Researcher: A leucine sits on a target helix among methionines and valines, with a phenylalanine and arginines nearby. The protein is Alba, a DNA/RNA-binding protein from the Asgard group.

The target sequence is MAKNEKKTKASKTEEKKTAKKATATKEPKEKAPSTKETKEKPENTIFVGSRPAMVYVLAVMTCFNEGKAKEVKICARGRAISTAVDVAELVRNRFITNLKVKSITTSTESVVRREGGGEANVSAIEIVLAK

The starting 67-residue minibinder is DEEGDEEDEEQRRIFRRFVREFADYVRENGADEEAIAAYRRFARSYKNKGLKDAYERGERILKELLQ

The two are predicted to dock like this:
């Protein structure tokens, strides 16, 4: 069943978010994401999440190459912090070797757990790579 | 100032190295639509800089990987 005809549910939430497909009639929930990530940050900021590091490496490289950026910020929280460091090191050691780590800043942020679980504090990092 | 051919060769070297690394990633993990789109944006930035030969090589490699 799930593998045969269920592809329909594969509405390709694509964000690999296979969470619920129970026609959550309320799609307005998606607008929250647009508020928290698109225009709030500078164009040269990459938020590292649960995707493979290569996706974020591509984004950083493109910022430097396409956008002529002088600096790129790599931001992450919690478990993604390790990936953010990997991304920064890959870019500057393997691909754009004249980059410097201009700054690294840490902080504590509050996040809402995905499952009605209230809020939790997580560690966060901001890594600035500059030419 | 090393512009001209030397800068272009450095950019080609960077691109070729990255394409190889991305191809290895795809062989081991597959590639979802987001990764492919990100790669194409990156590759197009090289075409837009006038390095069409590097871009075309990368596209050929990607097509072979994806069928």
């Amino acid at each position: 069943m799930a593998k045969n005809e269920k592809k329909t549910k594969a509405s390709k939430t694509e964000e690999k978010k296979t969470a619920k497909k129970a026609t959550a009639t309320k799609e307005p929930k998606e607008k929250a994401p647009s508020t928290k990530e698109t225009k709030e940050k500078p164009e040269n900021t990459i938020f590292v999440g649960s995707r493979p590091a290569m996706v974020y490496v591509l984004a950083v490289m493109t910022c430097f190459n396409e956008g002529k950026a002088k600096e790129v910020k790599i931001c992450a929280r919690g478990r993604a912090i390790s990936t953010a460091v990997d991304v920064a090191e890959l870019v500057r050691n393997r691909f754009i070797t004249n980059l410097k780590v201009k700054s690294i800043t840490t902080s504590t942020e509050s996040v809402v757990r995905r499952e009605g679980g209230g809020e939790a504090n997580v560690s966060a990092i901001e890594i600035v790579l500059a030419k | 100032d090393e512009e001209g051919d030397e800068e272009d060769e450095e950019q080609r070297r960077i691109f070729r190295r990255f394409v190889r690394e991305f191809a290895d990633y795809v062989r081991e993990n597959g590639a979802d639509e987001e990764a492919i789109a990100a790669y194409r944006r990156f590759a197009r930035s090289y075409k837009n800089k006038g390095l069409k030969d590097a871009y075309e090589r990368g596209e050929r490699i990607l097509k072979e990987l994806l069928q």

How do they meet?

Modeller: Every structure and binding effect here is computed rather than measured. That leucine is the target's Leu58, and the binder lays two helices over it. The first also reaches the target's Met54, Arg94 and Phe95, while the second runs from its Arg51 to its Asn65 and Glu66.

Researcher: The first round mutates the binder's Tyr25 to Met and Ala38 to Met. What happens?

Modeller: The pair underperforms in silico. Tyr25, in the first helix, rested on the target's Pro52 and Met54, and Ala38, in the second, on Leu58. The variant has no reliable placement. Losing the ring or crowding Leu58 could each be responsible.

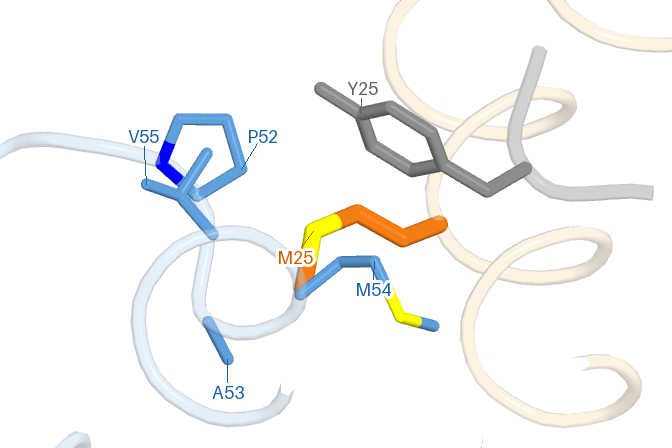
Tyr25 to Met on the earlier pose near Pro52 and Met54, with the old side chain gray, the new one orange and target residues blue. The close-ups each come from a single predicted structure, whose polar contacts are dashed; the discussion ignores those that don't recur across predictions.

Researcher: What about Gln11 to Leu with Tyr25 to Trp?

Modeller: The modelled interface improves greatly, and both mutations enter the baseline. Position 11, in the first helix, only grazes the target's Asn65 before and after. Trp25 keeps the contacts with Pro52 and Met54, while the binder's Phe18 trades the target's Val57 for Met61. The broader ring may cover that nonpolar patch better, though neither mutation is tested alone.

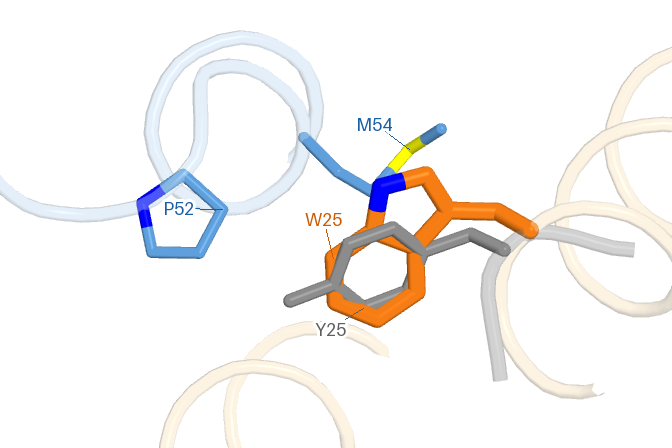
Tyr25 to Trp beside the target's Pro52 and Met54.

Researcher: And Phe42 to Gln?

Modeller: That is a much poorer predicted binder. Phe42 extends from the second helix onto the target's Leu58 and Met61, and with glutamine no dependable pose emerges. A polar amide probably cannot replace a ring against those greasy side chains.

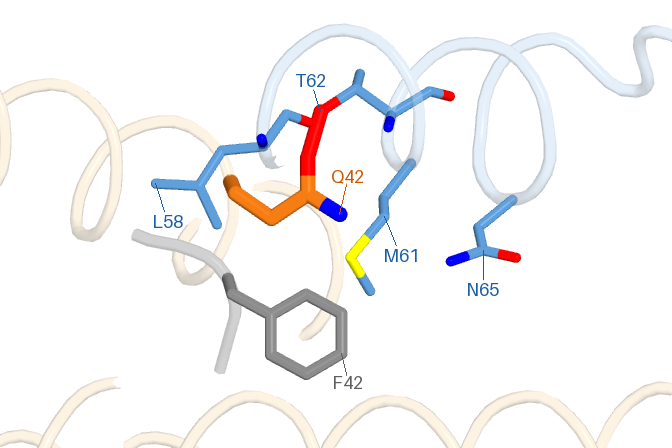
Phe42 to Gln near the target's Leu58 and Met61.

Researcher: How does Ala35 to Leu with Phe42 to Leu fare?

Modeller: It underperforms badly in silico, and the binder sits differently. Ala35, in the second helix, brushed the target's Val55 and Leu58, whereas Leu35 lies against Arg94. Leu42 leaves Leu58 and Met61 and just skims Met54. Hydrophobicity alone may be insufficient at 42, or the bulk at 35 may displace the helix.

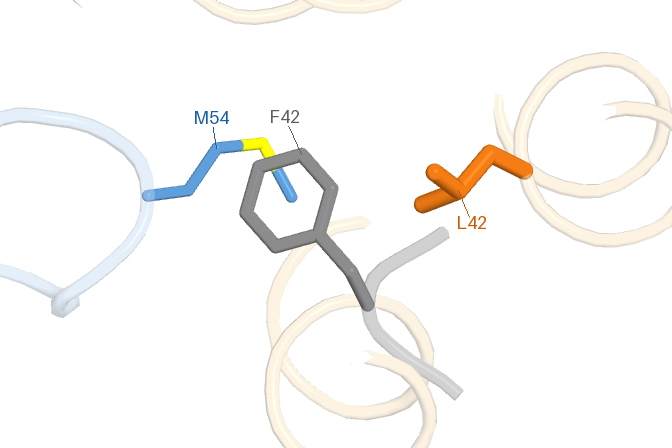
Phe42 to Leu near the target's Met54, with the old binder laid onto the new pose.

Researcher: What comes of Phe22 to Gln with Ala38 to Gly?

Modeller: The modelled interface deteriorates sharply, leaving the pose uncertain. Phe22, in the first helix, covered the target's Met54 and Leu58, and Ala38 also met Leu58. Both mutations remove nonpolar surface there, and glycine tends to loosen helices, so either could contribute.

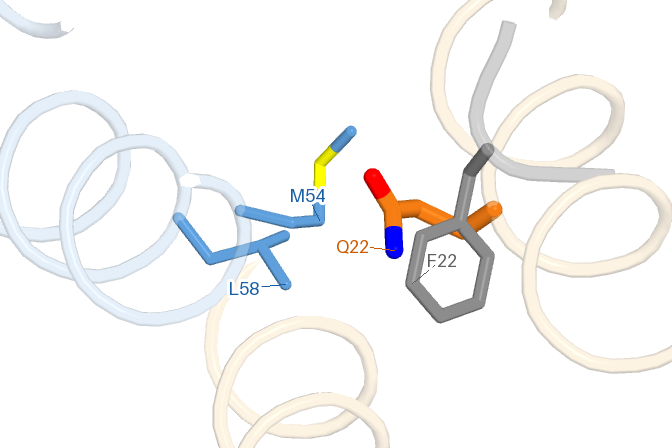
Phe22 to Gln on the earlier pose, beside the target's Met54 and Leu58.

Researcher: And Phe18 to Gln?

Modeller: The result is a far poorer predicted binder. From the first helix, Phe18 spanned the target's Met54, Leu58, Met61 and Phe95. The glutamine variant finds no convincing pose, plausibly because this hydrophobic hollow offers an amide little to compensate for shedding water.

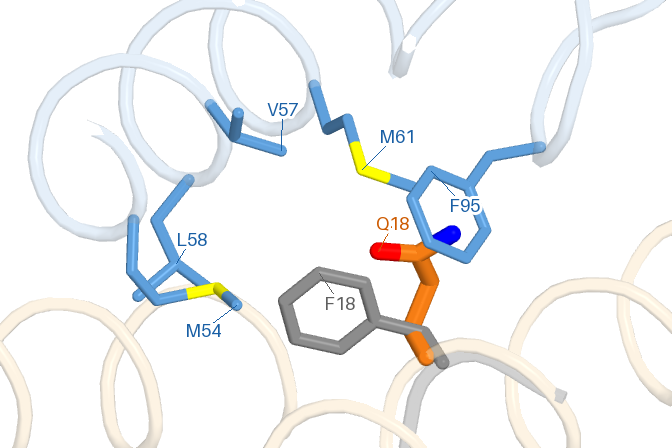
Phe18 to Gln on the earlier pose, among the target's Met54, Leu58, Met61 and Phe95.

Researcher: What does Phe22 to His do?

Modeller: It underperforms heavily in silico. The packing on the target's Met54 and Leu58 gives way to an unsettled prediction. Histidine is aromatic but smaller and more polar, so, together with the glutamine result, this suggests that position 22 needs nonpolar bulk.

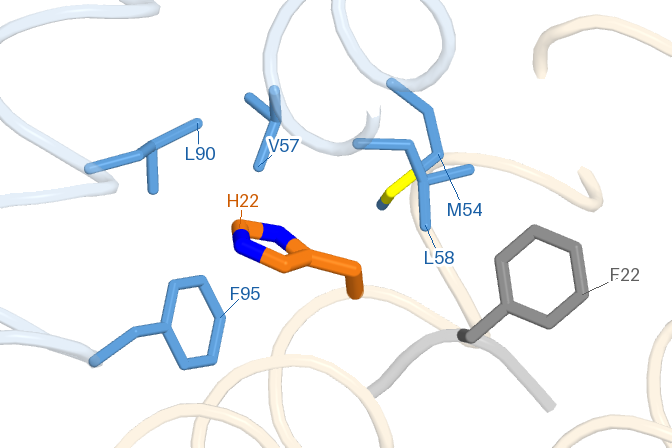
Phe22 to His on the earlier pose, near the target's Met54 and Leu58.

Researcher: How about Ser45 to Thr?

Modeller: This outperforms the baseline in silico and is carried forward. Like serine, Thr45 in the second helix hydrogen-bonds to the target's Asn65 and lies against Asn65 and Glu66. The binder's Lys49 gains a hydrogen bond to the Asn65 backbone. The extra methyl may steady this polar edge while preserving the hydroxyl.

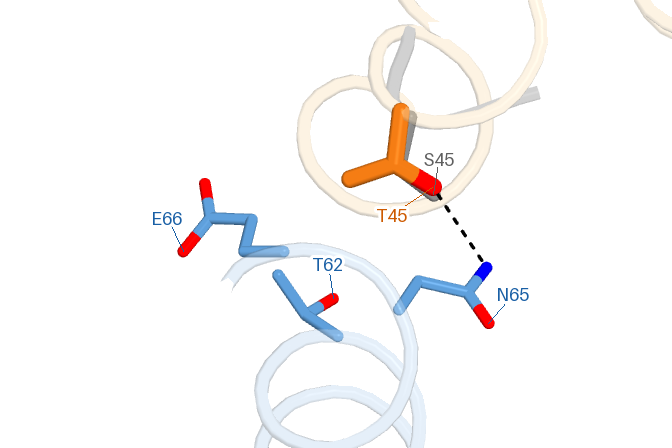
Ser45 to Thr beside the target's Asn65 and Glu66.

Researcher: And Glu28 to Arg?

Modeller: The modelled interface is essentially unchanged, so Glu28 stays. Neither side chain at this first-helix position makes lasting contact with the target, which probably explains why reversing the charge matters so little.

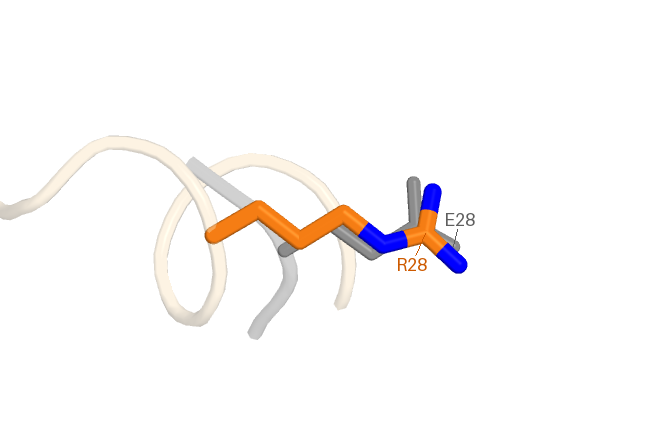
Glu28 to Arg, with no target residue close enough to draw.

Researcher: What happens with Phe18 to Met and Tyr39 to Phe?

Modeller: Together they make a better predicted binder and become the baseline. Met18 keeps the target's Leu58 and Phe95 but gives up Met54 and Met61. Position 39, in the second helix, stays on Leu58 without its hydroxyl. The binder's Arg17 also loses a hydrogen bond to the target's Arg94 backbone. These losses don't explain the gain. Flexible methionine or a less polar ring might fit better, but their effects cannot be separated.

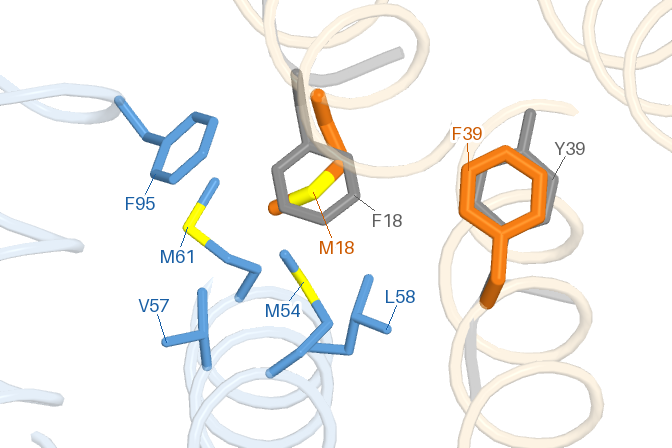
Phe18 to Met and Tyr39 to Phe near the target's Met54, Leu58, Met61 and Phe95.

Researcher: And Asn48 to Arg?

Modeller: The modelled interface deteriorates markedly. Neither residue at this second-helix position engages the target steadily. Elsewhere, the binder's Ala38 picks up the target's Val55, and Thr45 slips off Glu66. Those small shifts don't account for so large a drop.

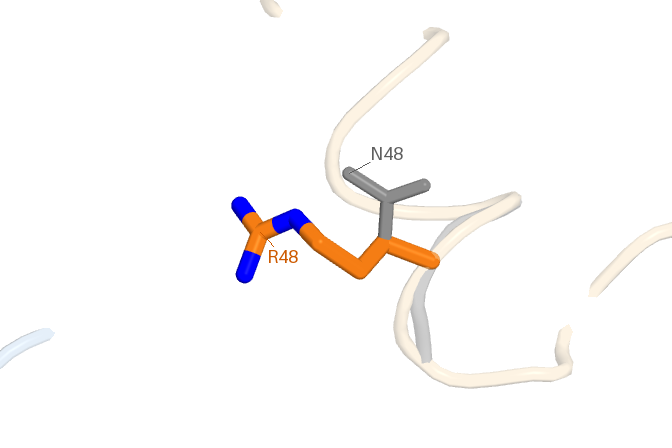
Asn48 to Arg, with the old binder laid onto the new pose and no target residue close enough to draw.

Researcher: What about Glu34 to Asp?

Modeller: It performs on a par with the baseline in silico, and Glu34 remains. Both acids, in the second helix, lie against the target's Arg51 and form a salt bridge with it, and Ala38 gains contact with Val55. Either side-chain length apparently serves.

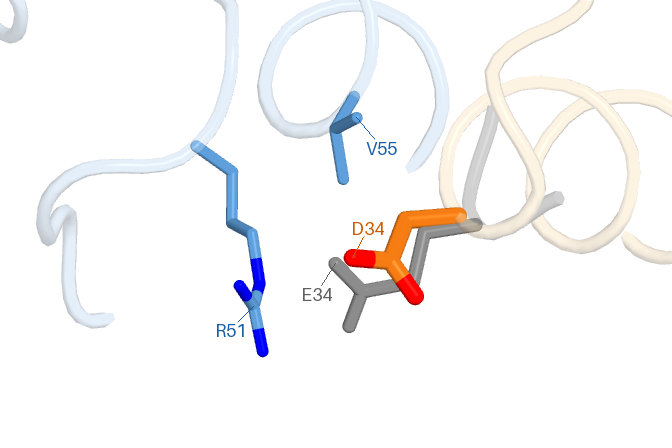
Glu34 to Asp near the target's Arg51 and Val55.

Researcher: How do Glu2 to Pro and Arg17 to Ala fare together?

Modeller: They give a comparable predicted binder and are not adopted. Position 2, in the opening loop, has no stable target contact either way. In the first helix, Ala17 still meets the target's Phe95 and removes a positive charge near Arg94. Easing that repulsion brings no evident net benefit.

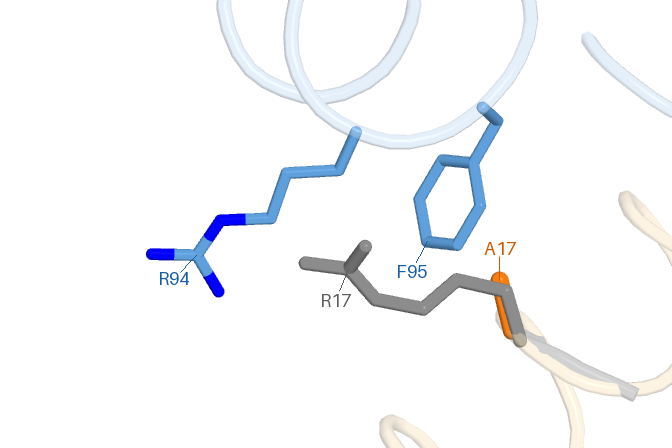
Arg17 to Ala beside the target's Arg94 and Phe95.

Researcher: And Ala35 to Arg with Phe39 to Tyr?

Modeller: That combination underperforms severely in silico. Ala35 lightly touched the target's Val55 and Leu58, and Phe39 leaned on Leu58, but the variant cannot be placed with confidence. Earlier baselines accommodated Tyr39, so suspicion falls on the long, charged arginine. Both enlargements at 35 accompany large drops, although neither comes alone.

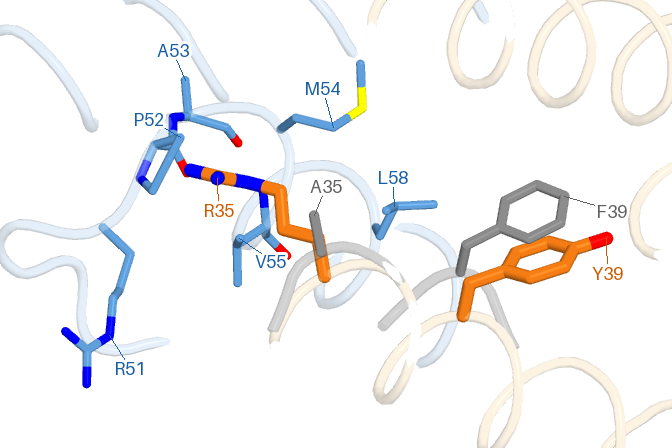
Ala35 to Arg and Phe39 to Tyr on the earlier pose, near the target's Arg51, Val55 and Leu58.

Researcher: What about Asp8 to Glu with Arg17 to Ala?

Modeller: The modelled interface holds about level, and the baseline stands. Position 8, in the first helix, forms no persistent target contact with either acid. Ala17 again keeps Phe95 while removing the charge near Arg94, suggesting that the long side chain is dispensable.

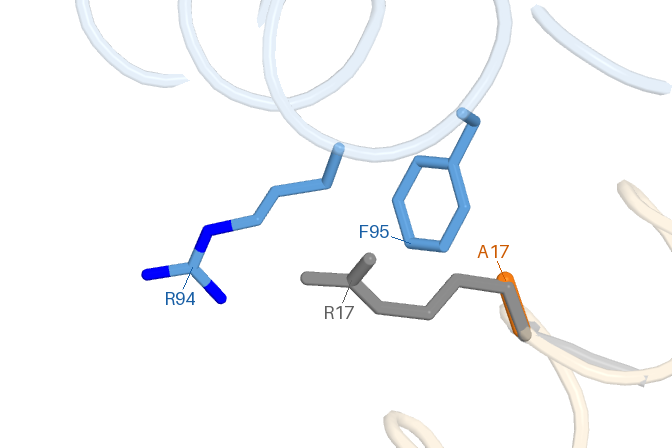
Arg17 to Ala near the target's Arg94 and Phe95, with the old binder laid onto the new pose.

Researcher: And Glu21 to Lys?

Modeller: Lysine makes it a much poorer predicted binder. Glu21, in the first helix, formed a salt bridge with the target's Arg94 and rested on Phe95. No trustworthy pose remains, probably because attraction to Arg94 becomes repulsion.

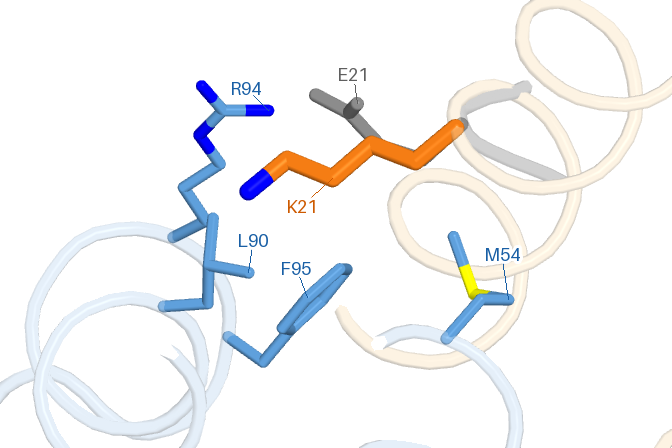
Glu21 to Lys on the earlier pose, near the target's Arg94 and Phe95.

Researcher: What comes of Arg17 to Trp with Met18 to Lys?

Modeller: The modelled interface deteriorates steeply, and the binder adopts another pose. Trp17 loses the target's Phe95 and finds no steady partner. Lys18 abandons Leu58 and Phe95 and merely grazes Glu66. A charge in that hydrophobic hollow is the likelier cause, given the glutamine result, but tryptophan may contribute.

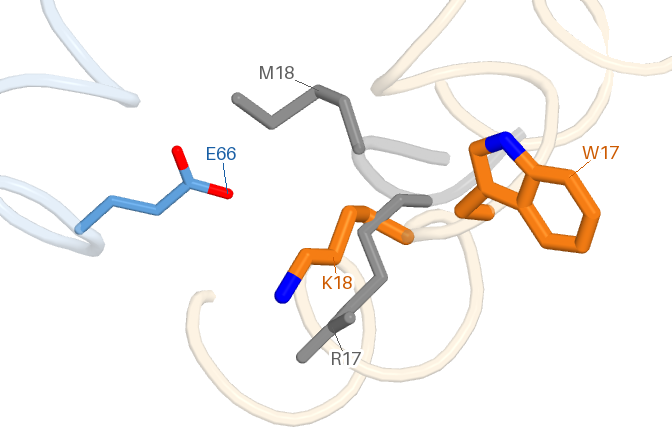
Met18 to Lys and Arg17 to Trp, with the target's Glu66 drawn and the old binder laid onto the new pose.

Researcher: Which design is best overall?

Modeller: The one carrying Gln11 to Leu, Phe18 to Met, Tyr25 to Trp, Tyr39 to Phe and Ser45 to Thr. It far outperforms the start in silico, with a confidently modelled interface.

Its sequence is DEEGDEEDEELRRIFRRMVREFADWVRENGADEEAIAAFRRFARTYKNKGLKDAYERGERILKELLQ

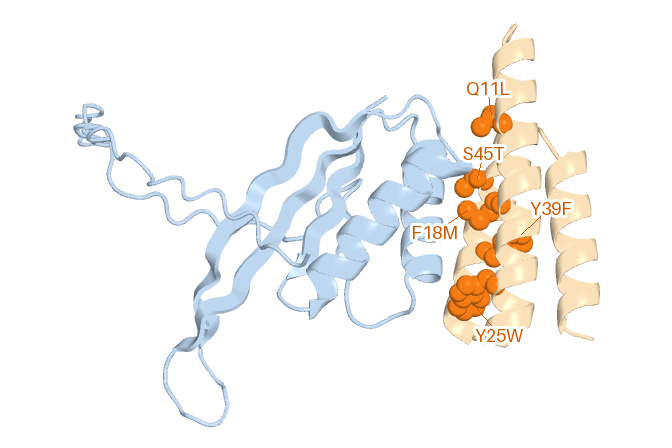
The whole final complex, with the target pale blue, the binder pale orange and side chains that differ from the start as orange spheres.

Researcher: So what does this target want from a binder?

Modeller: The predictions favor nonpolar cover around the target's Leu58, supplied by the binder's Met18, Phe22, Ala38, Phe39 and Phe42, with Trp25 over Pro52 and Met54. Around that, they favor acids at binder positions 21 and 34 facing Arg94 and Arg51, and Thr45 and Lys49 hydrogen-bonding to Asn65. They disfavor polar replacements at 18, 22 and 42, lysine at 21 and, for unclear reasons, arginine at 48. More tentatively, since the evidence comes from paired mutations, they favor keeping alanine at 35 and 38.